Antibody Fv variants against a molybdopterin synthase sulfur carrier subunit

The target is the molybdopterin synthase sulfur carrier subunit from Thermoprotei: MKITILFFATLRDKFGKEKTVKLNRNSTRLIEVISKVDGLKEEIVEGGSIKKMYKILVNGINVEFLDKLDTLVRDGDEICIFPPAGGG

Starting heavy (HC) and light (LC) chains, each numbered sequentially: VH: QVQLPESGPRLVKPSETLSLTCSVSGESIDDRNSYQTWIRQHPGKGLEWIGNIINPRRPQYSPSLKTRLTISIDTSKNQFYLRLNSATAADTAVYYCARGYFRLLLGDGDMEVKEVWGQGTTVTVSS VL: DIVMTQSPLSLPVTPGEPASISCRSSQSKLESDSNVMRDWYLQKPGQSPQLLIYLDLFRASGVPDRFSGSGSGTYFTLKISRVEAEDVGVYYCMQQSEKSHTFGQGTKVEIK

Modelled complex:
């Protein structure tokens, strides 16, 4: 499967505007996709949870409305990651 | 052009079920990047969120309505639905359906957000 | 329960001047650092509501660039750099959270 991640604000400095994650399966959990991008898990995850004030959308839907890091993602899904907004 | 007419009975007796249909035309609702929402507006008041449903069949309900509320979707008919059981006069309102979608503009590192609303339908709960 | 408090509730404006509407969430202490989303809506007279701002800062498709949003902690603001006659109506803030979505009580913007 192929998943596209779009990064916003200060995350672009570390990860660029977008990344493509390829996995040899049809679906997986969001945390597995995050773990495939070097340094990303350390940036946005703490203690098995999304760090406070970070936002993650899967196909435009906040994962807090889904299964958080256990959210199932599939081929062609689009992920947006936003750092804390206080830097505005 | 995308349109979302609401339909259903305009008068509901107390204790009966309030049922509405949102019929979407101009685009398919069989997708993974959209949400379908019900909102109401009481006479002379502001907006109140009722609930939403995202694909595949994950509803989210207002806590105050949750025990009486069902939101469902039928992608083959391109429709989504509101059922509110045990209606009371307090359920008298204008009911709106809405559909939003989100898309990455790949290569640009940007995103598009769009939301379309129905015209609203007045439902009166009265004996 | 979450309460969204808008200020002002009534905003008479002169076309061409700036306008600003504030919204404060009662969830500030517990979820100020949490993953919530904040939106702005406009309901023009006799019309259905329309989305203006998504996620504090993104303008919805077709929304003019005179509209902008900002927010920090429990406090977020809609600004109109130059009000036009077509901008009259009731503006609502909305906070999305895991358990509920909550609208503010509305701000009526009208030409004075």
């Amino acid at each position: 499967m192929k998943i596209t991640i779009l990064f916003f604000a200060t995350l672009r400095d570390k990860f660029g505007k977008e990344k493509t994650v390829k996995l040899n399966r049809n679906s997986t959990r969001l945390i597995e996709v995050i773990s495939k991008v070097d340094g990303l898990k350390e940036e946005i995850v703490e203690g098995g949870s999304i760090k406070k004030m970070y936002k993650i959308l899967v196909n435009g839907i906040n994962v807090e409305f889904l299964d958080k890091l256990d959210t199932l993602v599939r081929d062609g899904d689009e992920i947006c990651i936003f750092p804390p907004a206080g830097g505005g | 052009q995308v349109q979302l007419p609401e339909s259903g009975p305009r008068l509901v007796k107390p204790s009966e079920t309030l049922s509405l249909t949102c019929s979407v035309s101009g685009e398919s609702i069989d997708d993974r990047n959209s949400y379908q929402t019900w909102i109401r507006q009481h006479p002379g008041k502001g907006l109140e969120w009722i609930g939403n449903i995202i694909n595949p069949r994950r509803p989210q309900y207002s806590p105050s309505l949750k025990t009486r509320l069902t939101i469902s979707i039928d992608t083959s008919k391109n429709q989504f639905y509101l059922r509110l059981n045990s209606a009371t006069a307090a359920d008298t309102a204008v009911y709106y359906c809405a559909r939003g979608y989100f898309r990455l503009l790949l290569g640009d590192g940007d995103m598009e957000v769009k939301e379309v609303w129905g015209q609203g339908t007045t439902v009166t709960v009265s004996s | 329960d979450i309460v969204m408090t808008q200020s002002p509730l009534s905003l008479p404006v002169t076309p061409g001047e700036p306008a600003s509407i504030s919204c404060r969430s009662s969830q500030s202490k517990l979820e100020s650092d949490s993953n919530v989303m904040r939106d702005w809506y406009l309901q023009k007279p006799g019309q259905s509501p329309q989305l203006l701002i998504y996620l504090d800062l993104f303008r919805a498709s077709g929304v003019p660039d005179r509209f902008s949003g900002s927010g920090s902690g429990t406090y977020f603001t809609l600004k109109i750099s130059r009000v036009e006659a077509e901008d009259v109506g009731v503006y609502y803030c909305m906070q999305q959270s895991e358990k509920s979505h909550t609208f503010g009580q509305g701000t009526k913007v009208e030409i004075k």

All structures and binding effects here come from computation, not measurement.

Mutant 1. LC M37D replaces a CDR-L1 methionine that packs against target Asn62 and Phe65. The substitution likely makes a much tighter binder than the starting design, and the mutant becomes the incumbent. Asp37 keeps both contacts, hydrogen-bonds to Asn62 and forms a salt bridge with target Lys55. A short carboxylate probably suits these polar neighbors better than methionine does.

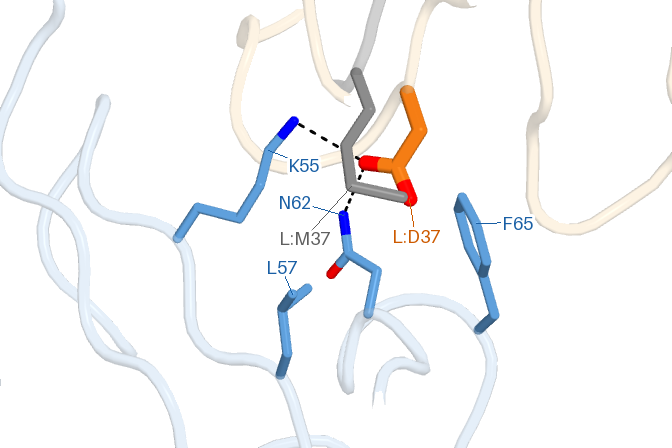
LC M37D beside target Lys55, Leu57, Asn62 and Phe65, with the old side chain gray, the new one orange and the target's residues blue. Throughout, dashed lines are the polar contacts of just the one model drawn; the discussion ignores those that don't recur across predictions.

Mutant 2. LC S32G removes a CDR-L1 side chain that only grazes target Lys52 and Met53. Predicted summary for S32G: a neutral change, so the incumbent stays. Glycine is just as peripheral, suggesting that the hydroxyl contributes little.

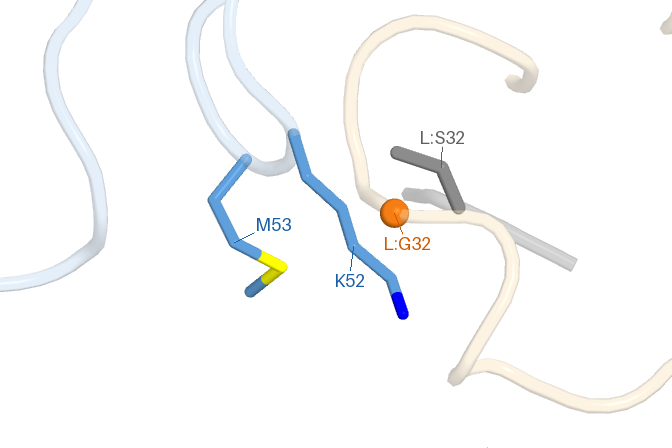
LC S32G near target Lys52 and Met53.

Mutant 3. HC I54F alters a CDR-H2 residue resting on target Ile61, and HC G109M a CDR-H3 glycine whose backbone hydrogen-bonds to target Arg12. When both are introduced, the modelled complex is weaker, and they are dropped. Phe54 still meets Ile61. Met109 packs against target Leu6 and Glu18, but the Arg12 bond disappears, as does HC Leu106's contact with target Thr4. The loop may need glycine's flexibility, though neither substitution is tested alone.

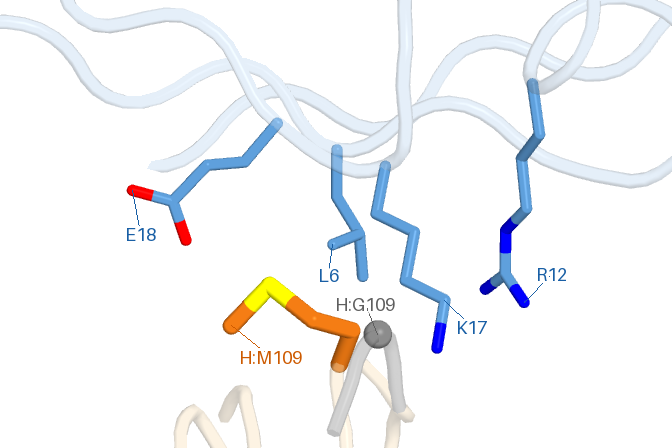
HC G109M with target Leu6, Arg12, Lys17 and Glu18.

Mutant 4. HC M111A shortens a CDR-H3 side chain lying against target Phe8 and Phe82. It likely makes a much looser binder than the incumbent and is discarded. Ala111 has no steady contact, and LC Leu55 also leaves Phe82. These aromatic strand residues appear to need a long nonpolar partner.

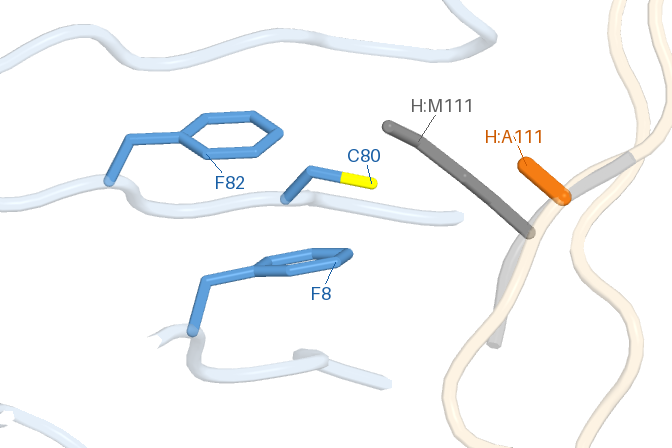
HC M111A with target Phe8, Cys80 and Phe82.

Mutant 5. LC N35I changes a residue touching target Glu64, while LC D37S changes the aspartate engaging target Lys55, Asn62 and Phe65. Predicted summary for the pair: a large setback, not carried forward. Neither new side chain holds a steady contact, and the binder shifts on the target. Losing the salt bridge is a plausible cause, but Ile35 may share the blame.

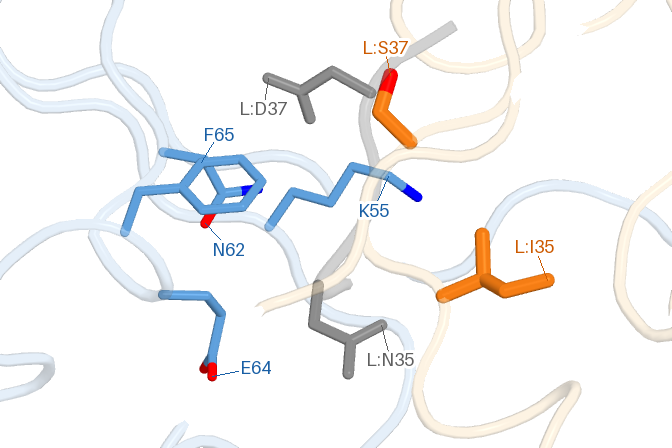
LC D37S and N35I with target Lys55, Asn62, Glu64 and Phe65.

Mutant 6. LC K29P in CDR-L1 and LC L57E in CDR-L2 replace residues with no steady target contact. With both introduced, the complex is predicted to be tighter, and this becomes the incumbent. Neither new residue makes steady contact either, so contacts do not explain the gain. Proline might stiffen its loop, or the more negative charge might suit the target's lysines.

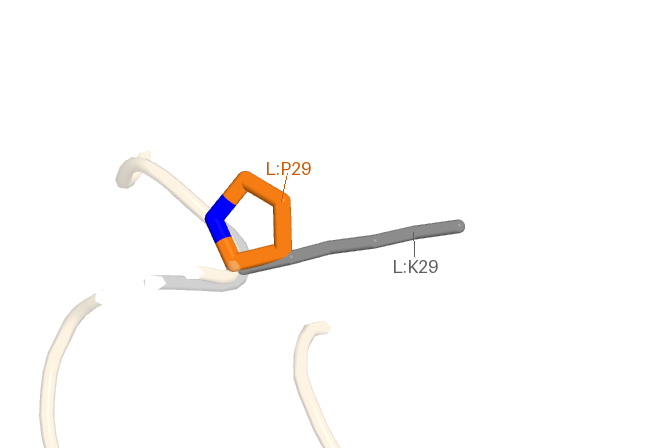
LC K29P, with no target residue close enough to be drawn.

Mutant 7. LC L55M exchanges a CDR-L2 leucine that packs against target Phe82. It likely makes the binder much looser, so the incumbent stands. Met55 reaches target Lys55 and Leu57 as well as Phe82, but LC Phe58 loses target Phe8, and LC Ser34 loses its backbone bond to target Asn62. The longer side chain may unsettle its neighbors.

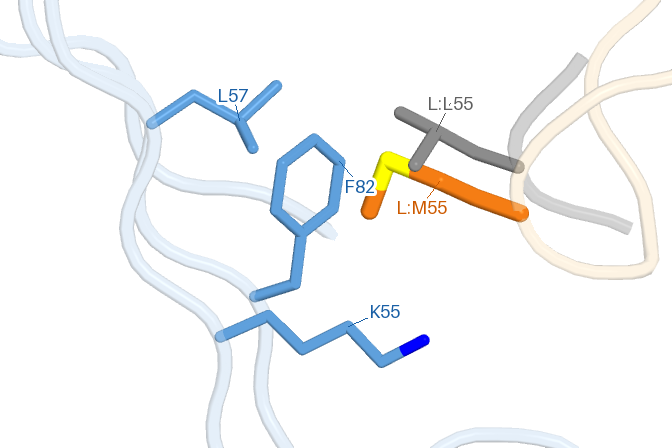
LC L55M with target Lys55, Leu57 and Phe82.

Mutant 8. This combines HC R32N, I54F and D110F with LC V36K. In CDR-H1, Arg32 forms a salt bridge with target Asp77, packs against target Arg74 and bonds through its backbone to target Asn59. Ile54 rests on target Ile61, Asp110 grazes target Leu6 and Arg12, and Val36's backbone bonds to target Lys55. Predicted summary: a large setback, and the set is dropped. Asn32 only brushes Asn59 and Asp77, while contacts at the other three positions change little. Arginine's lost interactions are the likeliest cause, though not isolated.

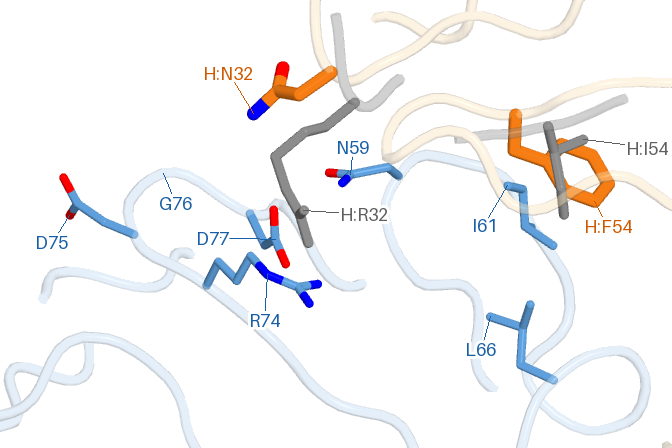
HC R32N and I54F with target residues including Asn59, Ile61, Arg74 and Asp77.

Mutant 9. HC D110Y joins LC N35D, L55M and S97D. Leu55 packs against target Phe82, while the others make glancing contacts: Asp110 with target Leu6 and Arg12, Asn35 with target Asn62, Glu64 and Phe65, and Ser97 with Phe65. With these introduced, the computed complex is much weaker, and none is kept. Asp35 gains a salt bridge to target Lys55 and a hydrogen bond to Asn62, while Tyr110 and Asp97 remain marginal. However, HC Arg32 and LC Ser34 lose their backbone bonds. L55M, already unfavorable alone, could account for the result.

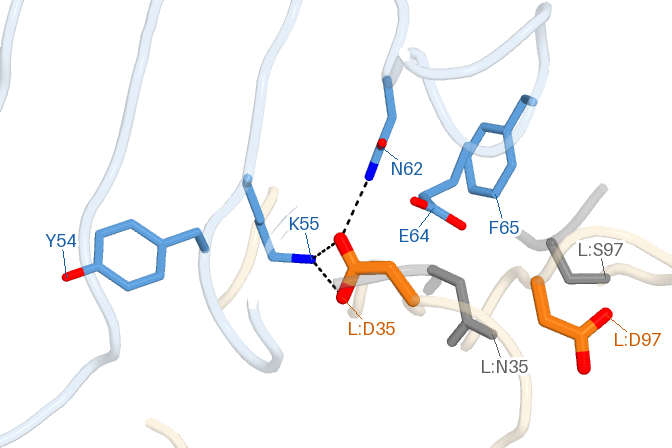
LC N35D and S97D with target Tyr54, Lys55, Asn62, Glu64 and Phe65.

Mutant 10. The substitutions are HC N33K, L104I, L105N and G107R. Asn33 touches target Asn59, and Leu104 packs against target Leu6 and Glu78, with a backbone bond to the latter. Leu105 has no steady contact, and Gly107 skims target Lys17 and Glu18. Together they likely make a tighter binder, which becomes the incumbent. Lys33 adds a salt bridge to Glu78 and a hydrogen bond to the backbone of target Gly76. Ile104 keeps leucine's contacts and adds target Cys80, while Asn105 and Arg107 touch little or nothing. Charge pairing and fuller packing may both help.

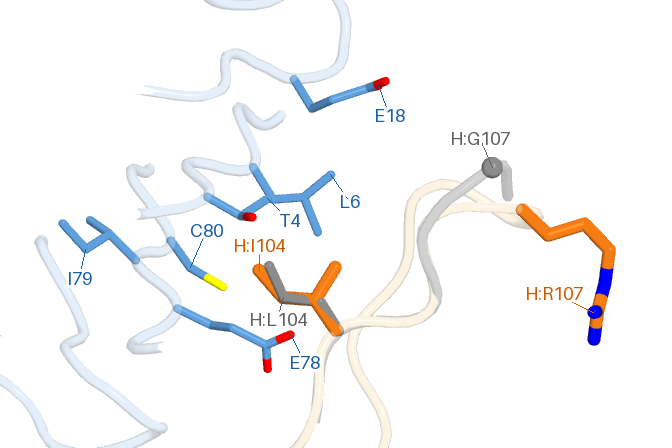
HC L104I and G107R with target Thr4, Leu6, Glu18, Glu78, Ile79 and Cys80.

Mutant 11. HC K33Q replaces the lysine contacting target Asn59, Gly76 and Glu78. Predicted summary for K33Q: a setback, so lysine stays. Gln33 retains only the Asn59 packing. This single substitution suggests that lysine's charge and reach contribute to the previous gain.

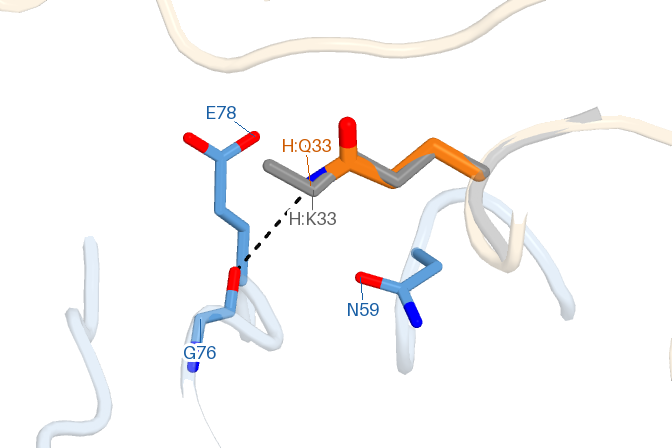
HC K33Q with target Asn59, Gly76 and Glu78.

Mutant 12. HC R58G accompanies LC D33G, S34D and D37Y. Arg58, in CDR-H2, bonds to the backbone of target Leu66 and pairs with target Asp67. Asp33 and Ser34 touch target Met53, Ser34 also bonds to target Asn62, and Asp37 pairs with target Lys55. When all are introduced, the predicted complex is much weaker, and the incumbent remains. Gly58, Gly33 and Asp34 make no steady contacts. Tyr37 packs and hydrogen-bonds but cannot form the salt bridge. A new bridge from LC Glu57 to target Lys55 apparently cannot offset so many losses.

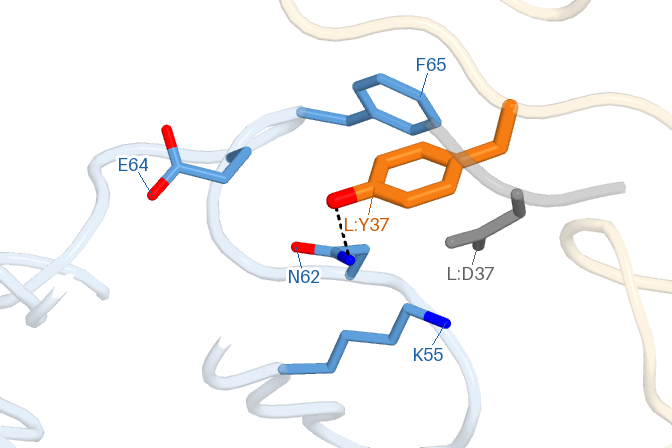
LC D37Y with target Lys55, Asn62, Glu64 and Phe65.

Mutant 13. HC Y35E replaces a CDR-H1 tyrosine at the fringe of target Ile61. It likely leaves the binder neither tighter nor looser and is not adopted. Glu35 is equally marginal, so the ring seems dispensable.

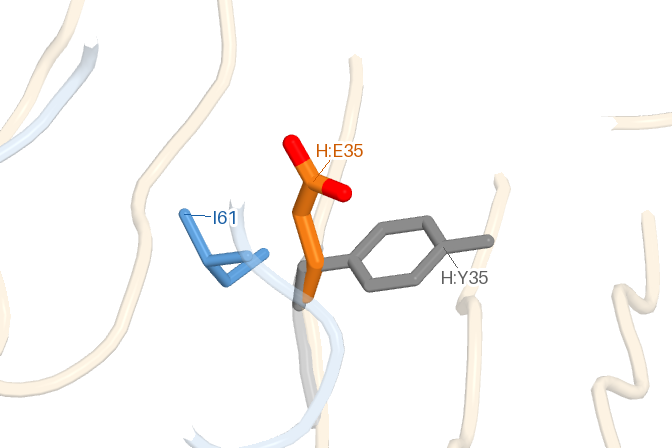
HC Y35E near target Ile61.

Mutant 14. HC K33G removes the side chain engaging target Asn59, Gly76 and Glu78, and HC Y35F removes a hydroxyl from the residue grazing target Ile61. Predicted summary: a large setback, and both are discarded. Gly33 scarcely reaches Asn59, Phe35 has no steady contact, and HC Arg32 loses its backbone bond to Asn59. Given mutants 11 and 13, the missing lysine is the more probable cause.

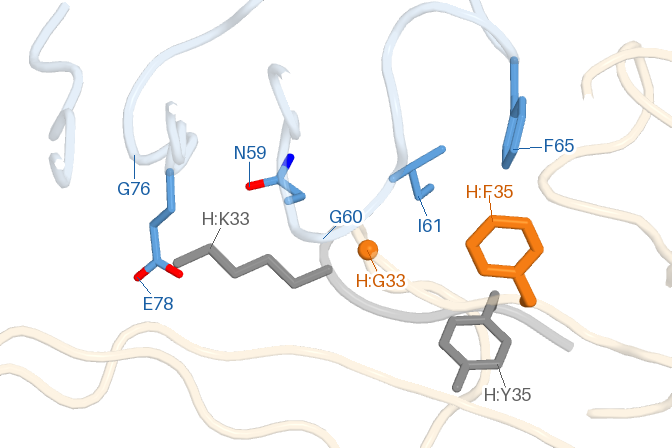
HC K33G and Y35F with target residues including Asn59, Ile61, Gly76 and Glu78.

Mutant 15. HC I104T changes a residue packed against target Leu6, Glu78 and Cys80, and LC L55E one now lightly touching target Lys55, Leu57 and Phe82. With both introduced, the modelled complex is much weaker, and neither is kept. Thr104 gains a hydrogen bond to Glu78 but loses Cys80, while Glu55 forms a salt bridge with target Lys55. Polar groups may fit poorly on this largely nonpolar surface, although the two effects cannot be separated.

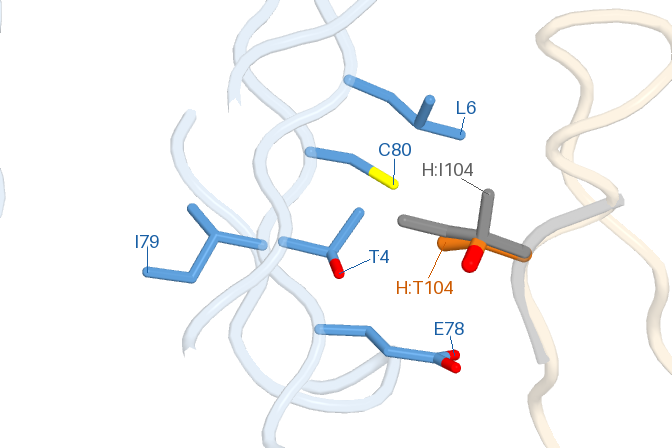
HC I104T with target Thr4, Leu6, Glu78, Ile79 and Cys80.

Mutant 16. LC S34A trims a serine that packs against target Met53 and bonds through its backbone to target Asn62. It likely makes the binder neither tighter nor looser, and serine stays. Ala34 preserves both interactions, which presumably need no hydroxyl.

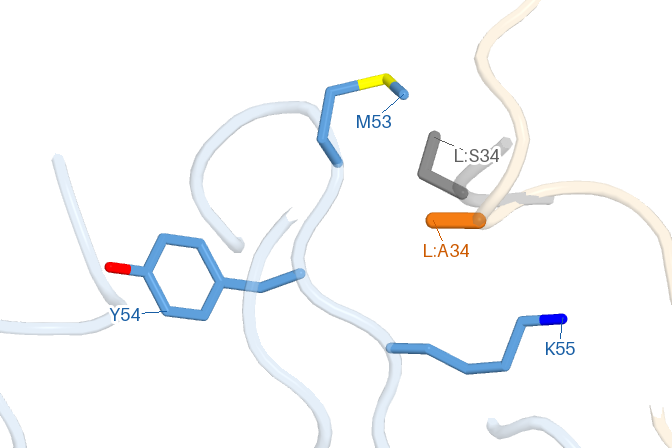
LC S34A with target Met53, Tyr54 and Lys55.

Mutant 17. HC R58H and F102L come with LC D37N and E98Q. Arg58 engages target Leu66 and Asp67, and Phe102 covers target Asn59, Gly60 and Cys80. Asp37 pairs with target Lys55, and Glu98 touches target Phe65. Predicted summary: a large setback, leaving the incumbent in place. His58 and Asn37 form hydrogen bonds but no salt bridges, Leu102 keeps only Gly60, and Gln98 makes glancing contacts. Lost charge pairs and thinner packing could each contribute.

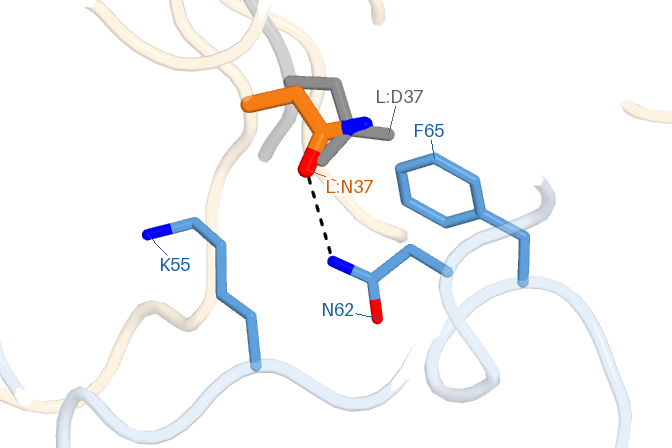
LC D37N with target Lys55, Asn62 and Phe65.

The best design overall is mutant 10, predicted to bind much more tightly than the start. It carries LC K29P, M37D and L57E with HC N33K, L104I, L105N and G107R.

Final sequence: VH: QVQLPESGPRLVKPSETLSLTCSVSGESIDDRKSYQTWIRQHPGKGLEWIGNIINPRRPQYSPSLKTRLTISIDTSKNQFYLRLNSATAADTAVYYCARGYFRINLRDGDMEVKEVWGQGTTVTVSS VL: DIVMTQSPLSLPVTPGEPASISCRSSQSPLESDSNVDRDWYLQKPGQSPQLLIYLDEFRASGVPDRFSGSGSGTYFTLKISRVEAEDVGVYYCMQQSEKSHTFGQGTKVEIK

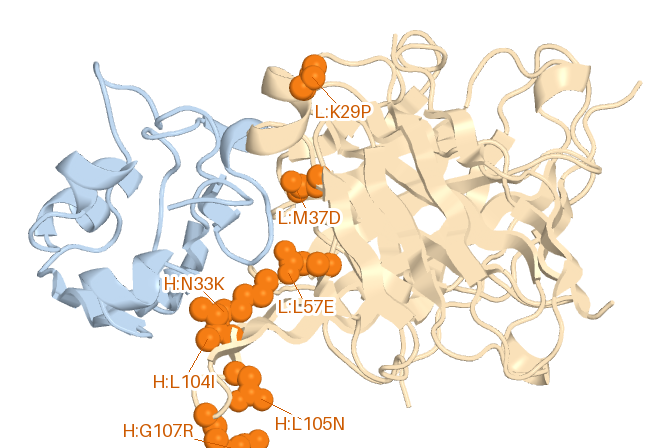
The whole final complex, with the target pale blue, the binder pale orange and side chains that differ from the start as orange spheres.

For this target, the predictions favor well-placed charges around nonpolar packing. Single substitutions give the clearest support to three positions: aspartate at LC 37 for target Lys55 and Asn62, lysine at HC 33 for target Glu78, and methionine at HC 111 for target Phe8 and Phe82. Leucine is also preferred over methionine at LC 55.

Combined substitutions suggest, less firmly, keeping HC Arg32 and Arg58 opposite target Asp77 and Asp67, HC Phe102 and Ile104 over target Cys80, and HC Gly109 beside target Arg12. LC 32, LC 34 and HC 35 tolerate the replacements tested alone.

The predictions disfavor neutralizing the established salt bridges or shrinking the nonpolar side chains that cover the target's strands. Extra contacts are not enough in themselves: mutants adding other acidic partners for target Lys55 still fare poorly when existing interactions are lost.